Side-chain substitutions in a nanobody designed against UPF0122 protein DIU44_05115

The target is UPF0122 protein DIU44_05115 from the Terrabacteria group.

Target sequence: MIDLEKREEVIALYDIYNELLTDKQKMYFEEYYYCDMTLQEIASLHNISRNAVFDQLKKTISICEKYENSLHNLKNQKLLNQALELNSLNDIKEIIKNIIKE

Starting nanobody, numbered sequentially along the chain: QVQLQESGGGLVQAGGSLKLSCTASGLTISSYFMGWFRQIARKKREFVASISPRRGYTNYLDSVKGRFIISRDDAKNTLYLQMNSLKPEDTAVYYCAAHEPRSRDGSPEGGWYWGQGTQVTVSS

In silico complex, binder last:
């Protein structure tokens, strides 16, 4: 289930996996999420339908989620950031053990 | 206030080259979607080339691909369009443009900032 309006989560996934995407996938994603263009503005700029832009964005997000479900790079990044805020060596080690255990 | 000023237009023979410049004030071009558009007499403006913010992904009108190169110089806050292998059909007024995000300046609608345009005339 793809929700284009979950911007923070979607952008975090994209920032990790964008180099695995095609140039077209990156272009439409950045126009929508970084440039705040509407679907209609992107469609008009590139002479394609609004639905084609929406479908391409959906596909791009789905690909990033598929990579994350297998690789967990976003999850592990969050765990490491959490560990940086802890004061207990034992608690820090437990987070690191969970990341290594996969 | 945002101002975009084009320069570098002129008369050139077919097959020749020109380099257009657009100096921006009131915005940082590396943070904006920047583009070149052109208007042939009695027709609507058409997209020519764009460069995305930050990463600088470029896009081109099919008929100019391989002949035109968009670039930017962040230190000079200047956008460029190198136009090579010019043809008479490239004759137009060329405009520099920046896309203002819908909510960036408190406006509920997005929009475009436009320069005044620079004439490019390609003779046979």
């Amino acid at each position: 289930m793809i929700d284009l309006e979950k911007r923070e989560e979607v952008i975090a996934l994209y920032d990790i996996y964008n180099e695995l995407l095609t140039d077209k996938q990156k272009m439409y994603f950045e126009e929508y999420y970084y440039c705040d263009m509407t679907l209609q503005e992107i469609a008009s700029l590139h002479n394609i339908s609004r639905n084609a832009v929406f479908d391409q964005l959906k596909k791009t997000i789905s690909i990033c989620e598929k990579y994350e479900n297998s690789l967990h790079n976003l999850k592990n990044q969050k765990l490491l950031n959490q560990a940086l805020e802890l004061n207990s060596l034992n608690d820090i080690k437990e987070i690191i053990k969970n990341i290594i255990k996969e | 206030q945002v101002q975009l000023q084009e320069s570098g237009g002129g008369l050139v023979q077919a097959g020749g080259s020109l380099k257009l410049s657009c100096t921006a004030s009131g915005l940082t071009i590396s943070s904006y979607f920047m583009g070149w558009f052109r208007q042939i007499a009695r027709k609507k403006r058409e997209f020519v080339a764009s460069i995305s913010p930050r990463r600088g992904y470029t896009n081109y009108l099919d008929s100019v691909k391989g002949r035109f190169i968009i670039s930017r110089d962040d230190a000079k806050n200047t956008l460029y369009l190198q136009m090579n292998s010019l043809k008479p059909e490239d004759t137009a007024v060329y405009y520099c443009a920046a896309h203002e995000p819908r909510s960036r300046d408190g406006s509920p609608e997005g929009g475009w900032y436009w320069g005044q345009g620079t004439q490019v005339t390609v003779s046979s």

All structures and binding effects described here are computed predictions, and none has been measured.

The first candidate pairs Arg55Glu with Tyr57Trp, and its predicted effect on binding is unfavorable. In the parent, the best design so far, these CDR2 residues grip a helical part of the target: Arg55 forms a hydrogen bond to Asn18 and a salt bridge to Glu30, while Tyr57 lies against Lys26 and Glu30. The variant cannot be placed reliably. Glutamate may be repelled by Glu30, although the bulkier tryptophan could also contribute.

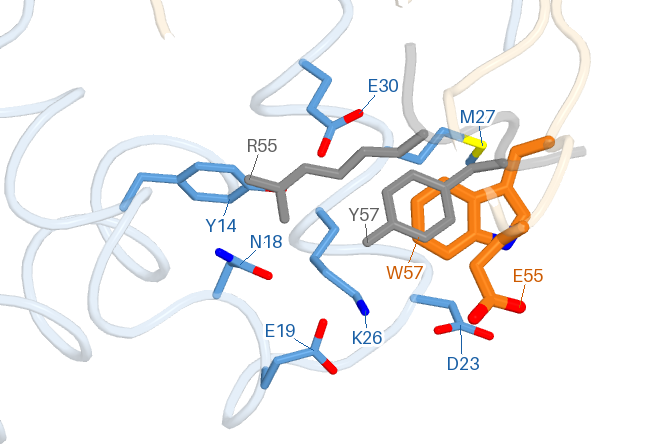
Tyr57Trp and Arg55Glu near target Asn18, Lys26 and Glu30, with old side chains in gray, new ones in orange and target residues in blue. Here and below, any dashes link polar atoms that lie close in one sampled model; only those that persist from model to model count as bonds in the text.

The candidate carrying Phe33Met, Arg54Phe and Arg55Asn is predicted to perform worse than the parent. Phe33, in CDR1, normally touches target Glu31, Cys35, Met37 and Leu45, and Arg54, in CDR2, rests on target Tyr34. No dependable binding geometry emerges. Losing an aromatic ring and two positive charges plausibly weakens the fit, but the effects cannot be separated.

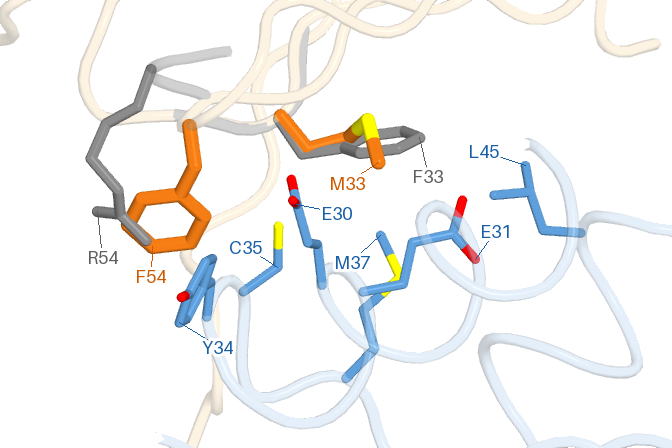
Phe33Met and Arg54Phe, laid onto the parent's pose, near target Glu31, Tyr34, Cys35 and Met37.

Predicted affinity following Ser52Leu turns out much higher, and this candidate becomes the parent. The small CDR2 serine only grazes target Glu30, whereas leucine packs against Met27 and Glu31, probably filling space beside the methionine and the nonpolar stem of the glutamate. Other contacts adjust: Arg55 trades its hydrogen bond to target Asn18 for one to Tyr34, and His99 in CDR3 gains one to the backbone of target Cys35.

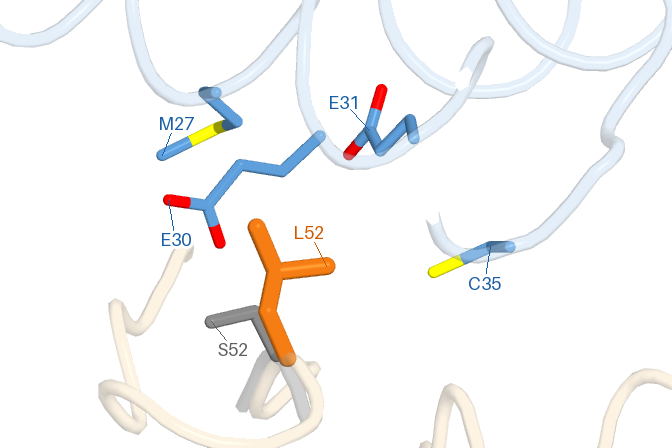
Ser52Leu among target Met27, Glu30, Glu31 and Cys35.

With Phe33Gln, Leu52Val and Arg55Phe, modelled recognition of the target is far poorer than in the parent. Gln33 hydrogen-bonds to target Glu31 but gives up Met37 and Leu45, while Val52 touches Met27 and Glu30. Phe55 lies against target Tyr14, Asp15, Asn18 and Glu30, yet cannot reproduce arginine's salt bridges to Asp15 and Glu30. The new contacts apparently fail to replace the lost nonpolar packing and charge pairing.

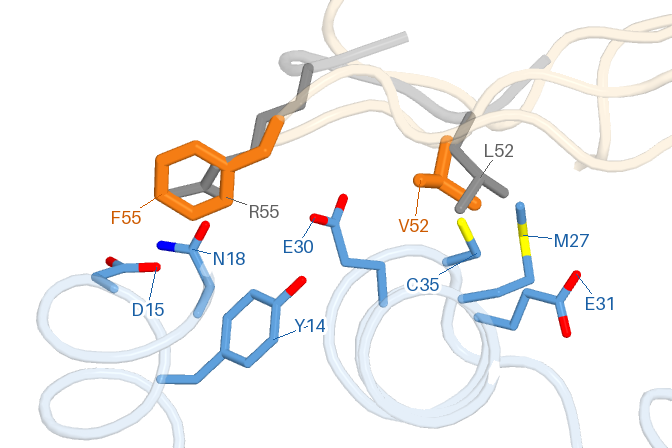
Arg55Phe and Leu52Val near target Tyr14, Asp15, Met27 and Glu30.

In the model, Phe33Leu, Arg55Lys and Pro101Leu together appear to leave the binder much worse at binding. The first two preserve hydrophobicity and charge, respectively, and the third replaces a CDR3 proline that touches target Asp36. No trustworthy pose is found. Ring shape or arginine's branched hydrogen-bonding group may matter, but so may the loop constraint that proline supplies.

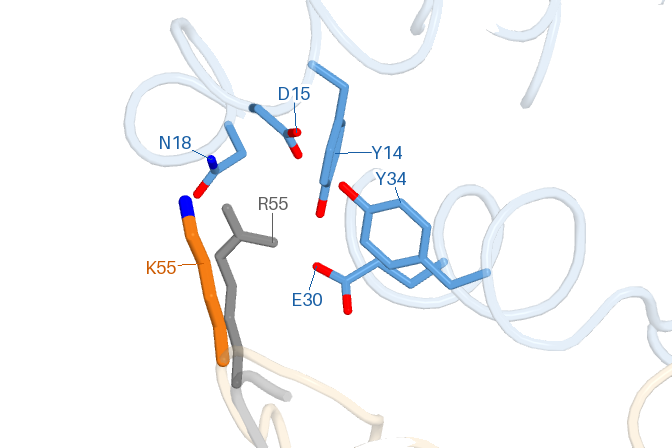
Arg55Lys near target Asp15, Glu30 and Tyr34.

The candidate with Leu52Val alone performs far worse than the parent in the prediction. Valine touches target Cys35 in place of Met27 and Glu31, and the hydrogen bonds from Arg55 to target Tyr34 and from His99 to target Cys35 disappear. Since both serine and valine fall well short of leucine, the position seems to need reach as well as nonpolar character.

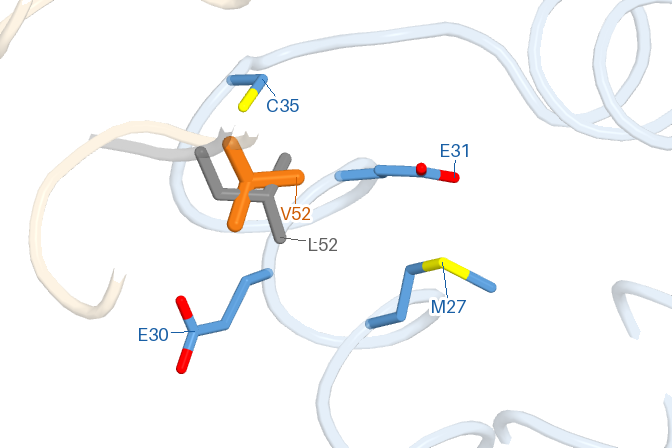
Leu52Val among target Met27, Glu30, Glu31 and Cys35.

For Phe33Asp with Arg102Gly, the computed effect on binding is strongly unfavorable. Aspartate puts a negative charge where the ring meets target Glu31 and Met37, and glycine removes a CDR3 side chain that hydrogen-bonds to the backbone of target Asp36. The variant has no convincing pose. Charge repulsion and lost packing are likely causes, though added loop flexibility cannot be excluded.

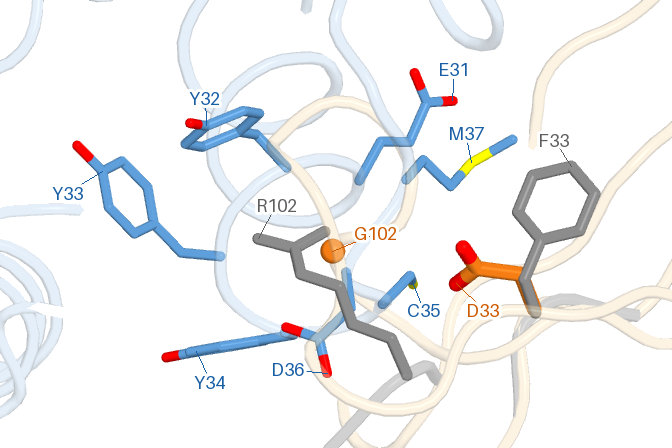
Phe33Asp and Arg102Gly, laid onto the parent's pose, near target Glu31, Cys35, Asp36 and Met37.

The candidate combining Tyr57Arg, Asn59Glu and Arg102Asn is expected to perform better than the parent and replaces it. Arg57 keeps tyrosine's packing on target Lys26 and Glu30 and takes over the Glu30 salt bridge from Arg55, despite the nearby positive lysine. Glu59, in CDR2, retains contacts with target Met27 and His46 but approaches the like-charged Glu31. Asn102 makes a backbone hydrogen bond to target Asp36, and the binder's Arg104 newly engages target Tyr32. This candidate alone cannot show which substitution helps.

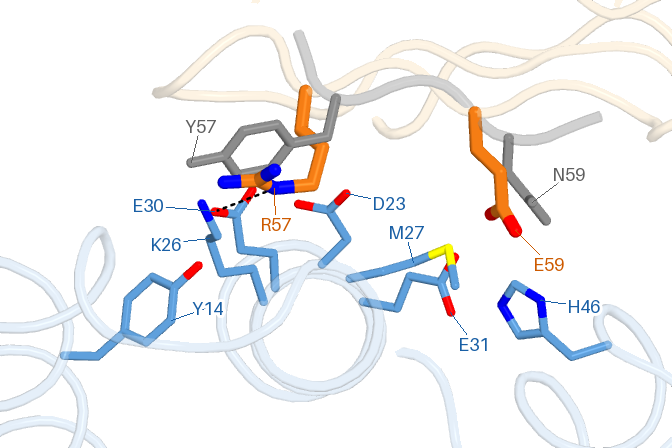
Tyr57Arg and Asn59Glu near target Lys26, Met27, Glu30, Glu31 and His46.

Computed affinity following the reversions Glu59Asn and Asn102Arg is essentially unchanged, and the parent is kept. Asn59 touches only target Met27, shedding both the His46 hydrogen bond and the proximity to Glu31. Arg102 finds no lasting partner, and Arg104 leaves target Tyr32. As Arg57 is the only one of the previous three substitutions still present, it probably accounts for their benefit.

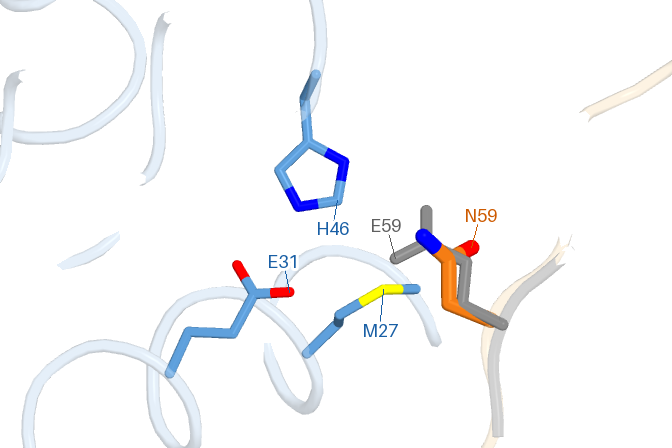
Glu59Asn near target Met27, Glu31 and His46.

In the candidate with Arg57Glu and Ser103Arg, predicted recognition is much poorer than in the parent. Glu57 forms a salt bridge with target Lys26 but sits close to Glu30, which pairs with Arg55 again. In CDR3, Ser103 had only brushed target Asp36, Arg103 makes no stable contact, and Arg104 loses target Tyr32. The result suggests that complementing Glu30 matters more than complementing Lys26, although the CDR3 change may share responsibility.

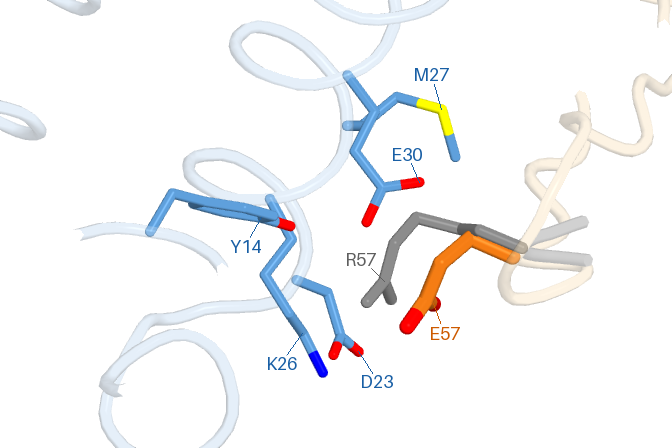
Arg57Glu near target Lys26, Met27 and Glu30.

In the model, Arg57Tyr by itself appears to leave the binder worse at binding. Tyrosine still packs on target Lys26 and Glu30 but offers no salt bridge. Arg55 resumes its pairing with Glu30 and loses its packing on target Tyr34. Arginine at position 57 may therefore help twice, by meeting Glu30 directly and by freeing Arg55 to lie against Tyr34.

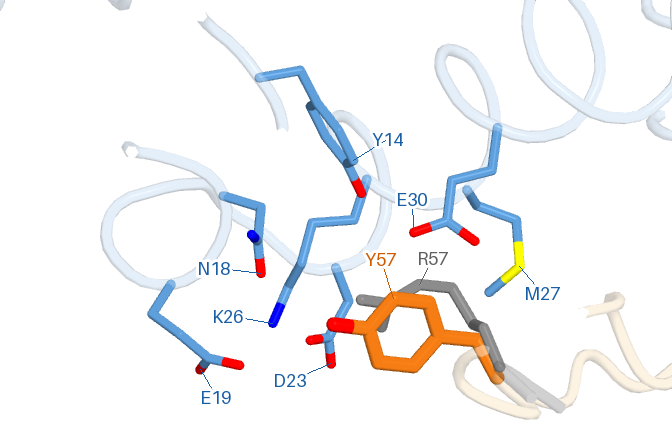
Arg57Tyr near target Lys26, Met27 and Glu30.

The candidate with Arg57Pro and Arg104Pro performs far worse than the parent in the calculation. It removes the salt bridge from Arg57 to target Glu30, along with the hydrogen bonds from Arg104 to target Tyr32 and its salt bridge to Asp36. The pose becomes uncertain. Proline can supply none of these interactions and may also distort either loop.

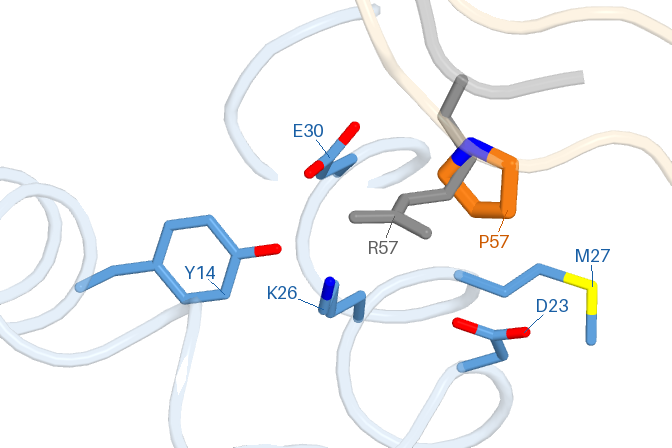
Arg57Pro near target Lys26, Met27 and Glu30.

Pro101Thr has no appreciable predicted effect on binding, so the parent stays. Proline here makes only glancing contact with target Cys35 and Asp36, while threonine packs on Asp36. Meanwhile Arg104 loses its packing and backbone hydrogen bond at target Tyr32 and its salt bridge to Asp36. Either these changes offset one another or this part of the interface contributes little.

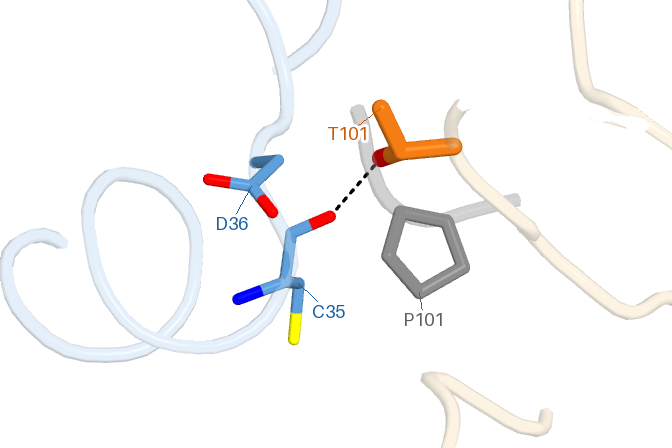
Pro101Thr beside target Cys35 and Asp36.

The candidate bearing Arg54His, Pro101Val and Arg104His is predicted to perform worse than the parent. His54 preserves the contact with target Tyr34, and Val101 remains as peripheral as proline. His104 does not engage the target consistently, and Arg55 shifts from packing on Tyr34 to pairing with Glu30. Removing two positive charges near an acidic surface may explain the decline, but no single substitution can be blamed.

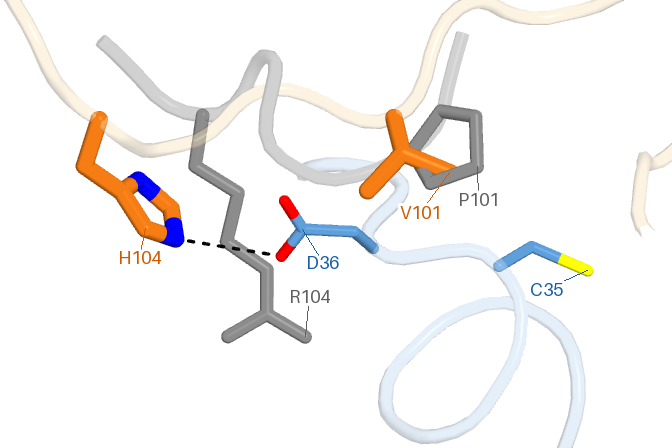
Arg104His and Pro101Val near target Cys35 and Asp36, with the parent laid onto the new pose.

Predicted affinity following Glu59Asp and Glu100Arg turns out higher, making this candidate the parent. The shorter Asp59 stays on target Met27 and no longer crowds the like-charged Glu31, though it loses the His46 hydrogen bond. In CDR3, Glu100 only skims target Cys35, and Arg100 has no persistent contact. The contacts do not clearly explain the gain; reduced repulsion and a more positive binder are both possibilities.

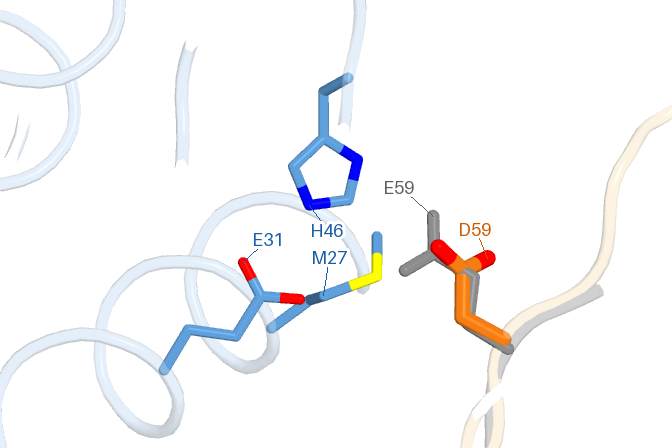
Glu59Asp near target Met27, Glu31 and His46.

With Arg57Tyr, Asp59Asn and Ser107Asp, modelled recognition is poorer than in the parent. Tyr57 loses arginine's contact with target Met27 and salt bridge to Glu30, and Arg55 again turns to Glu30, giving up its packing on Tyr34 and its hydrogen bond to the Asp15 backbone. Asn59 still touches target Met27, and CDR3 position 107 makes no steady contact with either side chain. The decline is consistent with that seen for Arg57Tyr alone.

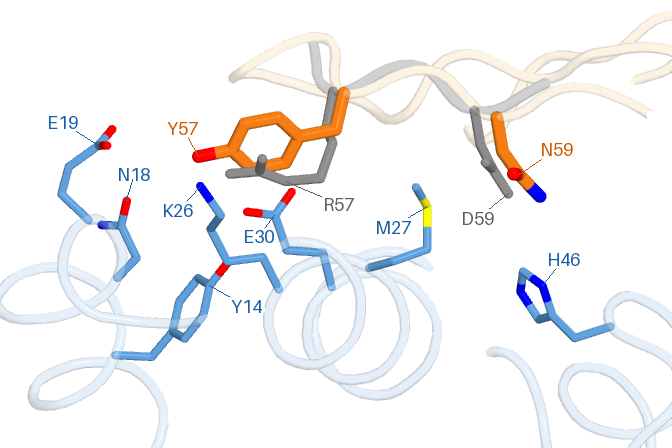
Arg57Tyr and Asp59Asn near target Lys26, Met27, Glu30 and His46.

The best design overall carries Ser52Leu, Tyr57Arg, Asn59Asp, Glu100Arg and Arg102Asn. It is predicted to bind far better than the starting nanobody, with a confidently modelled interface.

Final sequence: QVQLQESGGGLVQAGGSLKLSCTASGLTISSYFMGWFRQIARKKREFVASILPRRGRTDYLDSVKGRFIISRDDAKNTLYLQMNSLKPEDTAVYYCAAHRPNSRDGSPEGGWYWGQGTQVTVSS

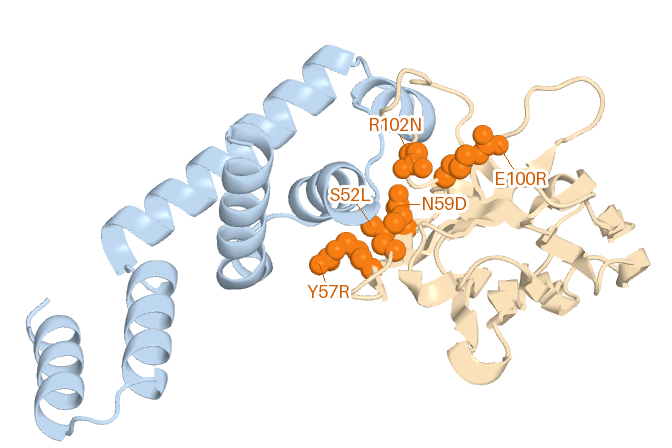
The whole final complex, with the target in pale blue, the binder in pale orange and side chains that differ from the start as orange spheres.

The predictions favor a binder that combines nonpolar packing with well-placed positive charge. The clearest preferences lie in CDR2: leucine at position 52, long enough to pack against the target helix around Glu30 and Glu31, and arginine at position 57, paired with target Glu30. Arg55, facing target Asp15 and Tyr34, and Phe33, covering target Cys35, Met37 and Leu45, also appear worth keeping, although neither was replaced in isolation. Framework Phe37 and Phe47 on target Leu45, Pro53 on Cys35, Arg54 on Tyr34, and His99 and Trp112 on Met37 extend the packing, with His99 also hydrogen-bonding to target Glu41.

Binder positions 59, 101 and 102 seem more tolerant, and some of the contacts made by Arg104 can be lost without a predicted penalty. The predictions argue against short side chains at position 52 and tyrosine in place of Arg57. Less directly, because these came in combinations, they also disfavor acidic residues at positions 33, 55 and 57, which face the target's own carboxylates, and prolines at positions 57 and 104.